The target is large ribosomal subunit protein uL23 from a Chloroflexota bacterium.

Target sequence: MSRSAAEVILGPVISEKSYAQSQLRKYTFRVAPDASKPEIARAIEEHYEAQGVKVESVNTLHVRGKDKRLGMRGAPGRTKNWKKAVVTLAEGQNLPDLFGSL

Starting nanobody, numbered sequentially along the chain: QVQLQESGGGLVQPGGSLRLSCSASGSTSGIKLMGWYRQALGKQRELVANIFGESSTNYIDSVKGRFTISRDNAKNMVYLQMNSLKPEDTAVYFCNAIVEIDDDAGLTASYWGQGTQVTVSS

This is the structural model for those sequences.
Amino acid sequence: MSRSAAEVILGPVISEKSYAQSQLRKYTFRVAPDASKPEIARAIEEHYEAQGVKVESVNTLHVRGKDKRLGMRGAPGRTKNWKKAVVTLAEGQNLPDLFGSL
Amino acid sequence: QVQLQESGGGLVQPGGSLRLSCSASGSTSGIKLMGWYRQALGKQRELVANIFGESSTNYIDSVKGRFTISRDNAKNMVYLQMNSLKPEDTAVYFCNAIVEIDDDAGLTASYWGQGTQVTVSS
Repeated sequence: MSRSAAEVILGPVISEKSYAQSQLRKYTFRVAPDASKPEIARAIEEHYEAQGVKVESVNTLHVRGKDKRLGMRGAPGRTKNWKKAVVTLAEGQNLPDLFGSL
Repeated sequence: QVQLQESGGGLVQPGGSLRLSCSASGSTSGIKLMGWYRQALGKQRELVANIFGESSTNYIDSVKGRFTISRDNAKNMVYLQMNSLKPEDTAVYFCNAIVEIDDDAGLTASYWGQGTQVTVSS
């Protein structure tokens, strides 16, 4: 049993670039750092099953964490590295609510 | 926390027009994306239009040319001008805002209004 979609897809990434890409059926998410491309695709299709979403491809990018004090302990450190995924939906998909449902 | 309040819904005849408004209040400085969604009886909620910044917009095909989304960032308002309304536009319309809460970690939060009913019927 794989982990839940909510454990894989952590939230949308909203920027000028990701918004422009969404008009080309490409949606950008923050994902679990250890998530594979097939796992990400399955999680998206599972989460949006009622909307009939089909994933054509997934591209991933590791994002380096930012230097700052971590937590209430106040130790110097770096925020966790995180993974970004650009999910391309199959041609002919309606505009699903991928930004608003997470 | 962001609170959203919709207004401007109502009953209108086919071919008519309505203008929906959404007021955002609270911690609004981080709002990145605002949009309108609709949910017809017995159907899934669907995107209608959204706007990034003041001029970057996206619409579903069924409303292109009839609906216009606009935003006044100084007043934290988003609008949906709906022209040439059809019975299939009947739905509860919801305002949505996606707020950046930590830009270096890619964290966002999504907020919804309570909705306003639009009914297109002769």

Binding was never measured: all structures and outcomes here are computed predictions.

Of the starting design (the initial template) and the L33I/F52G/S110D variant, the template is by far the better predicted binder. Its Leu33 in CDR1 contacts target Ile14, Tyr19 and Phe99, its Phe52 in CDR2 covers Ile14 to Glu16 and Tyr19, and its Ser110 in CDR3 grazes Gly100. The variant cannot be placed reliably, plausibly because glycine removes a broad aromatic surface.

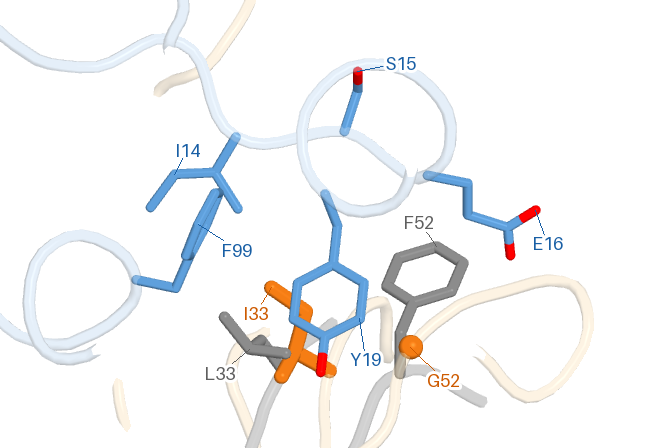
L33I/F52G near target Ile14, Tyr19 and Phe99, with old side chains gray, new ones orange and target residues blue. The close-ups each come from a single predicted structure, whose polar contacts are dashed; a bond that most other predictions lack is treated as absent in the text.

Computationally, the binder carrying L33R/T57F/L107F binds much less favorably than the template. Originally, binder Thr57 makes a backbone hydrogen bond with target Gln23, and binder Leu107 rests against target Arg30. No dependable complex emerges afterward. Arginine may be ill suited to the largely nonpolar surroundings of position 33, though its effect is not isolated.

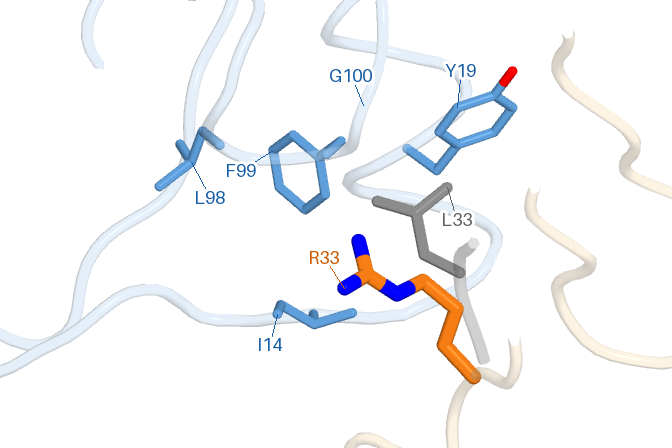
L33R among target Ile14, Tyr19 and Phe99.

After S56W/N96K/G106L, the binder is expected to show a large loss in affinity. The template's Ser56 lies against target Tyr19, with a backbone hydrogen bond, while its Asn96 brushes target Gly100 and its Gly106 brushes target Pro12, Arg30 and Trp82. Each replacement is larger, so crowding is possible, but the variant's placement is too uncertain to tell.

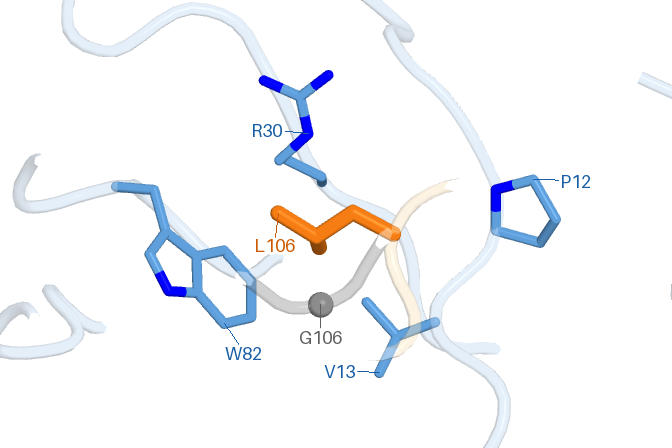
G106L beside target Pro12, Val13, Arg30 and Trp82.

For L33W/N50R/S56H, the prediction is a severe regression from the template. All three original residues contact target Tyr19, and Asn50 in CDR2 hydrogen-bonds to it through both backbone and side chain. The variant finds no convincing binding mode, which suggests that the space around this tyrosine cannot take so much added bulk at once.

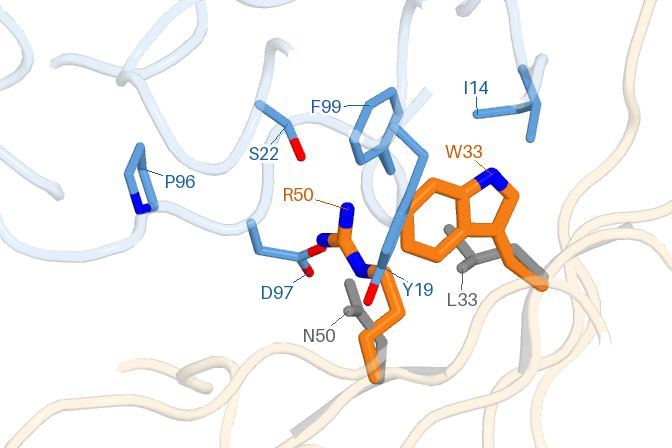
L33W/N50R laid onto the template's pose, near target Ile14, Tyr19 and Phe99.

With N50I/A105D/L107D present, the binder's modelled hold loosens sharply. Isoleucine lacks the amide that binder Asn50 offers target Tyr19. In CDR3, Ala105 and Leu107 lie by target Arg30, where aspartates could in principle pair with the positive charge, but there is no reliable complex to show such pairing.

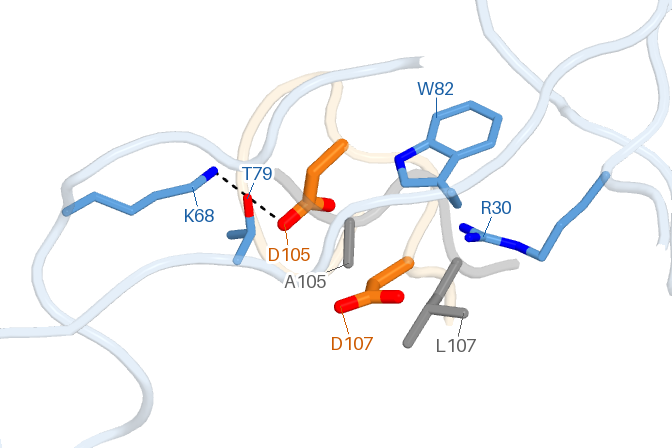
A105D/L107D near target Arg30, Lys68 and Trp82.

Between the template and the F52Y/S56T/N96S variant, the better predicted binder is the template. Binder Tyr52 keeps the phenylalanine's packing and adds a hydrogen bond to the backbone of target Glu16. However, binder Thr56 loses the backbone hydrogen bond with target Tyr19, and position 96 loses its faint contact. These losses may outweigh the new bond.

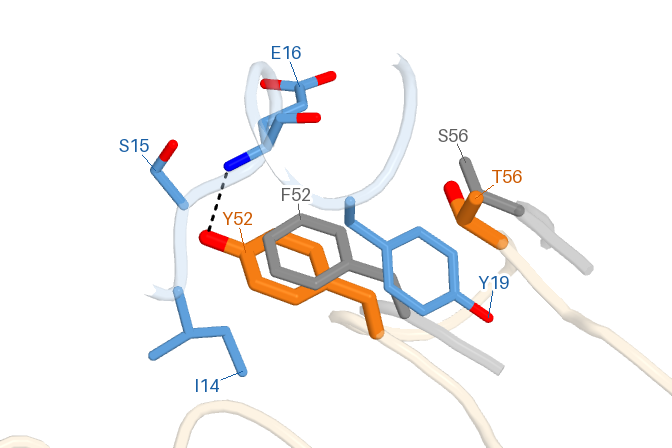
F52Y/S56T beside target Ile14, Ser15, Glu16 and Tyr19.

In the computation, N50W/D104Y/L107E compares very unfavorably with the template. Binder Asp104 in CDR3 forms salt bridges with target Lys66 and Lys68, which neutral tyrosine cannot reproduce. The variant also puts a bulky ring by target Tyr19 and an acid by target Arg30. Its position is unresolved, leaving the contributions unclear.

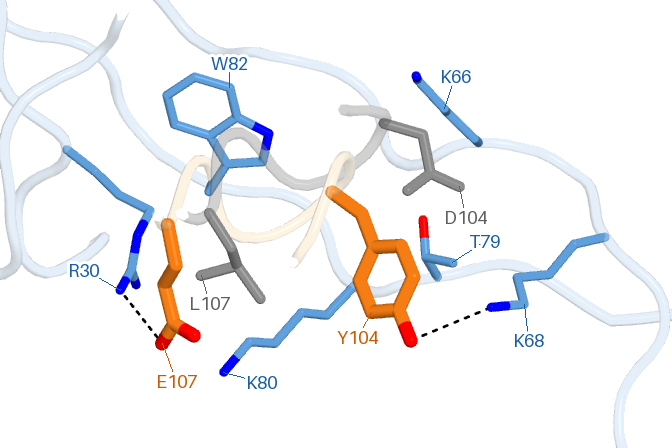
D104Y/L107E near target Arg30, Lys66 and Lys68.

After K32T/D103E/L107I, predicted affinity is about level with the template, which is retained. Binder Thr32 only skims target Ile14, where lysine packed, and neither acid at binder position 103 makes a lasting contact. Binder Ile107 still meets target Arg30, which gains a backbone hydrogen bond with binder Gly106. Small gains and losses may cancel.

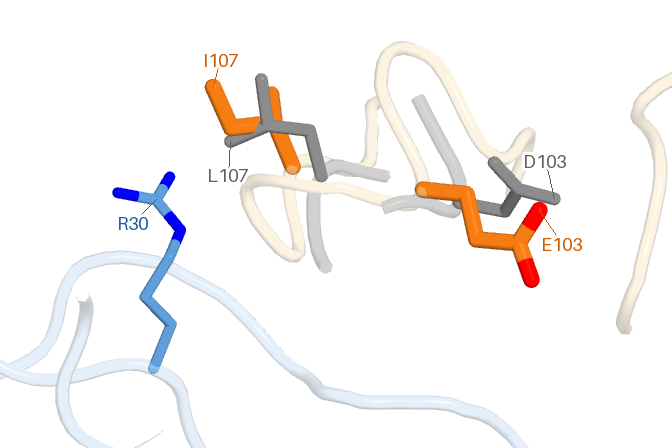
L107I/D103E with target Arg30.

N50L/F52R/S56T registers as a major predicted step back. The three original CDR2 residues all engage target Tyr19, and the variant has no well-defined bound arrangement. Removing the amide at 50 while exchanging the aromatic ring at 52 for a flexible cation probably disrupts that fit.

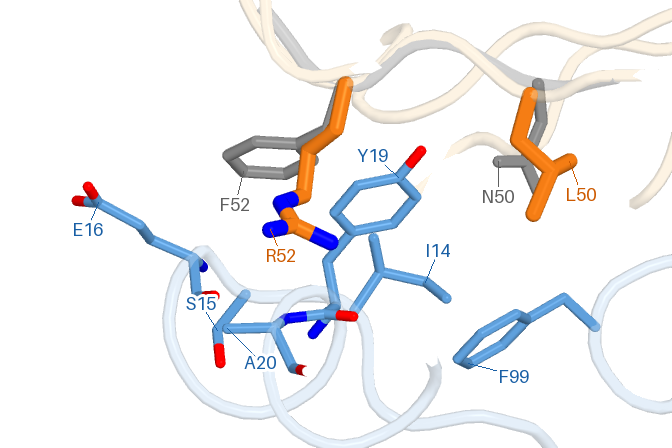
F52R/N50L laid onto the template's pose, near target Ile14, Glu16 and Tyr19.

Provided S56M/T108Y/S110A is present, the binder's hold is predicted to tighten. Binder Met56 reaches beyond target Tyr19 to Glu16 and Ala20 on the same helix. In CDR3, Tyr108 exchanges threonine's hydrogen bond to the target Pro12 backbone for one to the Ile14 backbone, and also lies against Ile14. Binder Ala110 makes no steady contact, while binder Ile98 gains target Leu102. The broader packing seems to outweigh binder Leu33 losing target Ile14 and binder Asp104 losing target Lys66. This variant becomes the template.

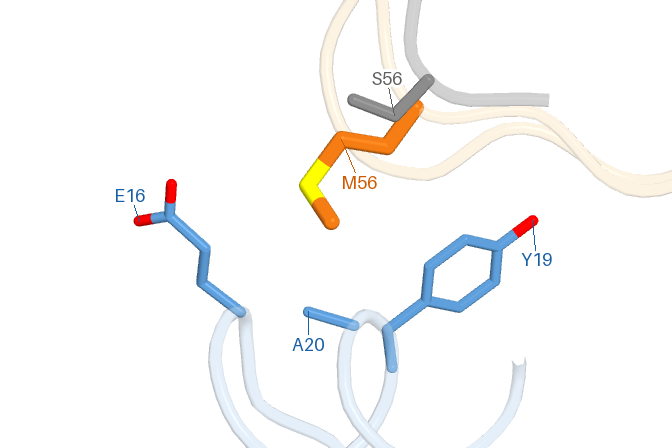
S56M beside target Glu16, Tyr19 and Ala20.

Of the new template and the M56H/T57M/A105Q variant, neither is clearly the better predicted binder, so the template stays. Binder His56 gives up target Ala20 but hydrogen-bonds to Glu16, apparently an even trade. Binder Met57 preserves the backbone bond with target Gln23, and binder Gln105, like alanine, hardly reaches target Arg30.

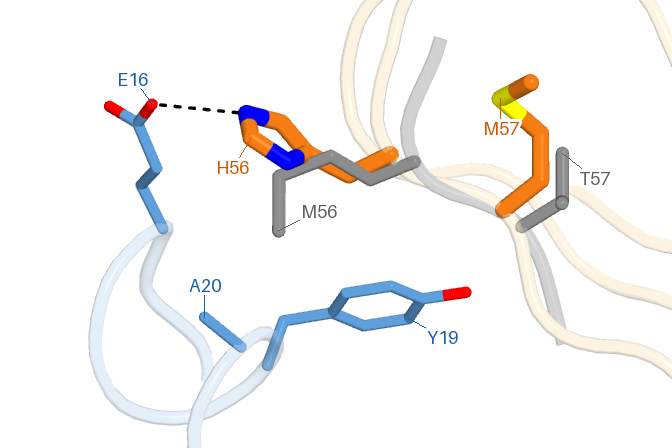
M56H/T57M near target Glu16, Tyr19 and Ala20.

Computationally, the binder carrying N50K/I98T/D104Y binds far less well than the template. Binder Lys50 bonds to the target Pro96 backbone, but positions 50 and 58 both lose their hydrogen bonds with target Tyr19. Binder Thr98 gives up isoleucine's close fit to target Ile14 and Leu102, and binder Tyr104 keeps target Thr79 but forfeits the Lys68 salt bridge. Any of these losses could contribute.

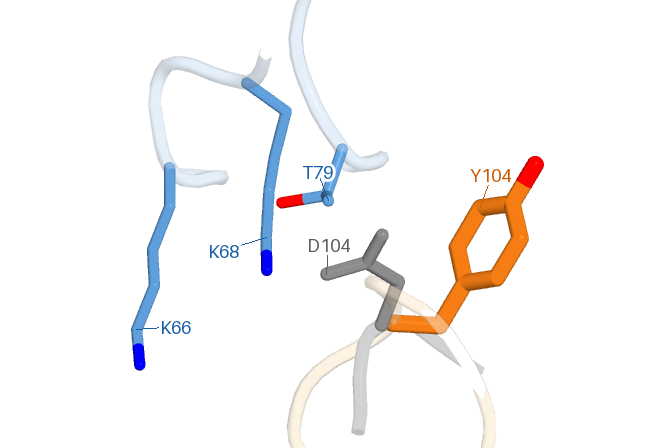
D104Y beside target Lys66, Lys68 and Thr79.

After N50T/I98V/Y108I, the binder is expected to lose affinity relative to the template. Its Thr50 preserves the hydrogen bonding with target Tyr19, and its Val98 contacts target Ile14 and Phe99. Its Ile108, however, shifts to target Pro12 and Leu102 and has no hydroxyl to offer the Ile14 backbone. That may explain the decline, along with framework Leu47 parting from target Asp97.

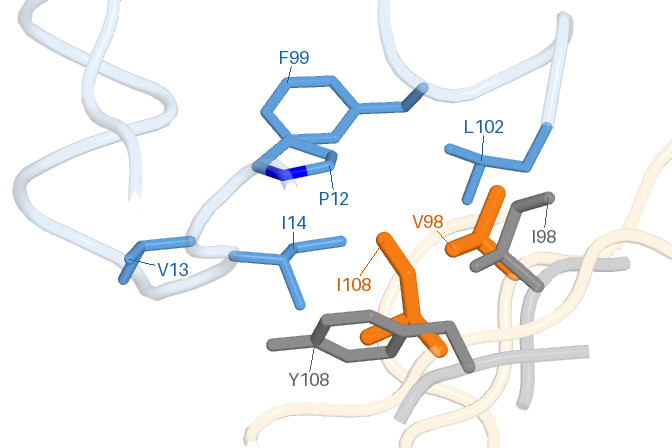
Y108I/I98V near target Pro12, Ile14, Phe99 and Leu102.

For N50Q/F52W/N58I, the predicted result is a steep regression. Binder Trp52 covers the same residues as phenylalanine, but neither Gln50 nor Ile58 keeps its predecessor's hydrogen bonding with target Tyr19, and binder Leu47 again loses target Asp97. Glutamine retains an amide, so its reach and geometry may matter as much as its polarity.

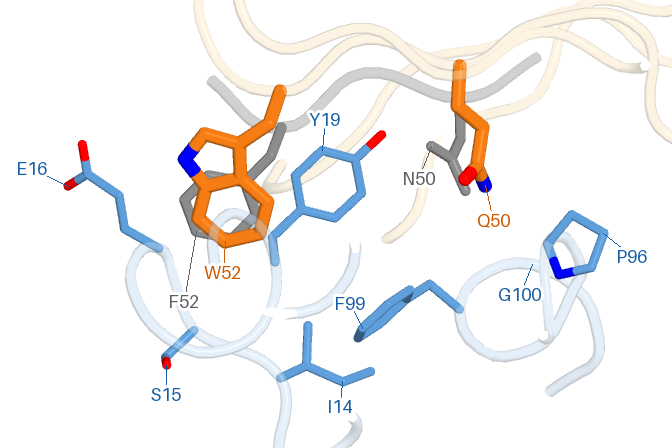
F52W/N50Q near target Ile14, Glu16, Tyr19 and Phe99.

With L33Y/N58V/Y108V present, the computed hold loosens greatly. The template's Leu33 fits against target Tyr19 and Phe99, its Asn58 has a backbone bond with Tyr19, and its Tyr108 engages target Ile14. No trustworthy complex is obtained for the variant. Extra bulk at 33 and the missing phenol at 108 are both plausible causes.

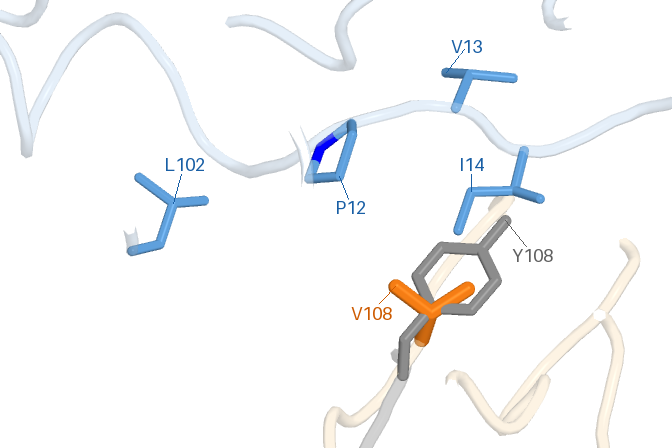
Y108V beside target Pro12, Val13, Ile14 and Leu102.

Of the template and the N58K/A105L/G106P variant, the better predicted binder is the variant. Binder Lys58 keeps the backbone bond with target Tyr19 and adds a hydrogen bond to Ser22. Where alanine and glycine only grazed target Arg30, binder Leu105 now leans on target Trp82, and binder Pro106 nestles against target Val13, Arg30 and Trp82. Proline may also stiffen CDR3. All three changes are kept, with their separate shares unknown.

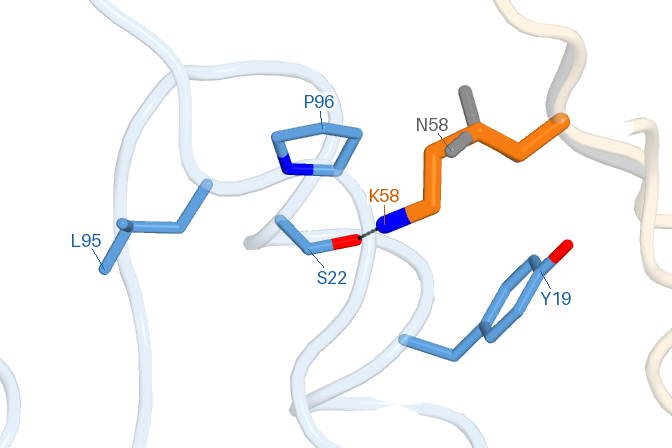
N58K near target Tyr19, Ser22, Leu95 and Pro96.

The best design overall carries S56M/N58K/A105L/G106P/Y108 and Ala110, the last two from T108Y/S110A. It is predicted to bind far better than the start, with moderate confidence in its modelled interface.

Final sequence: QVQLQESGGGLVQPGGSLRLSCSASGSTSGIKLMGWYRQALGKQRELVANIFGESMTKYIDSVKGRFTISRDNAKNMVYLQMNSLKPEDTAVYFCNAIVEIDDDLPLYAAYWGQGTQVTVSS

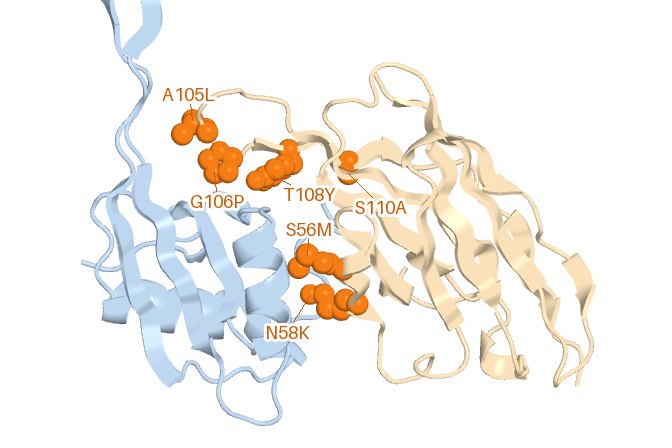
The final complex, with the target pale blue, the binder pale orange and side chains that differ from the start as orange spheres.

The predictions favor a binder that surrounds target Tyr19, with leucine at 33, a compact hydrogen-bonding side chain such as asparagine at 50, and an aromatic ring at 52. Methionine or histidine at binder position 56 and lysine at 58 extend contact along the target helix, while framework Tyr37 and Leu47 meet target Asp97.

In CDR3, they favor isoleucine at 98 against target Ile14, Phe99 and Leu102, aspartates at 103 and 104 facing target Lys68, nonpolar residues at 105 and 106 against target Trp82, and tyrosine at 108 reaching the target Ile14 backbone. Because the changes come in groups, these preferences are inferences. They argue against bulk or charge at 33, long or nonpolar side chains at 50, acids at 107, and removing the rings at 52 and 108 or the negative charge at 104.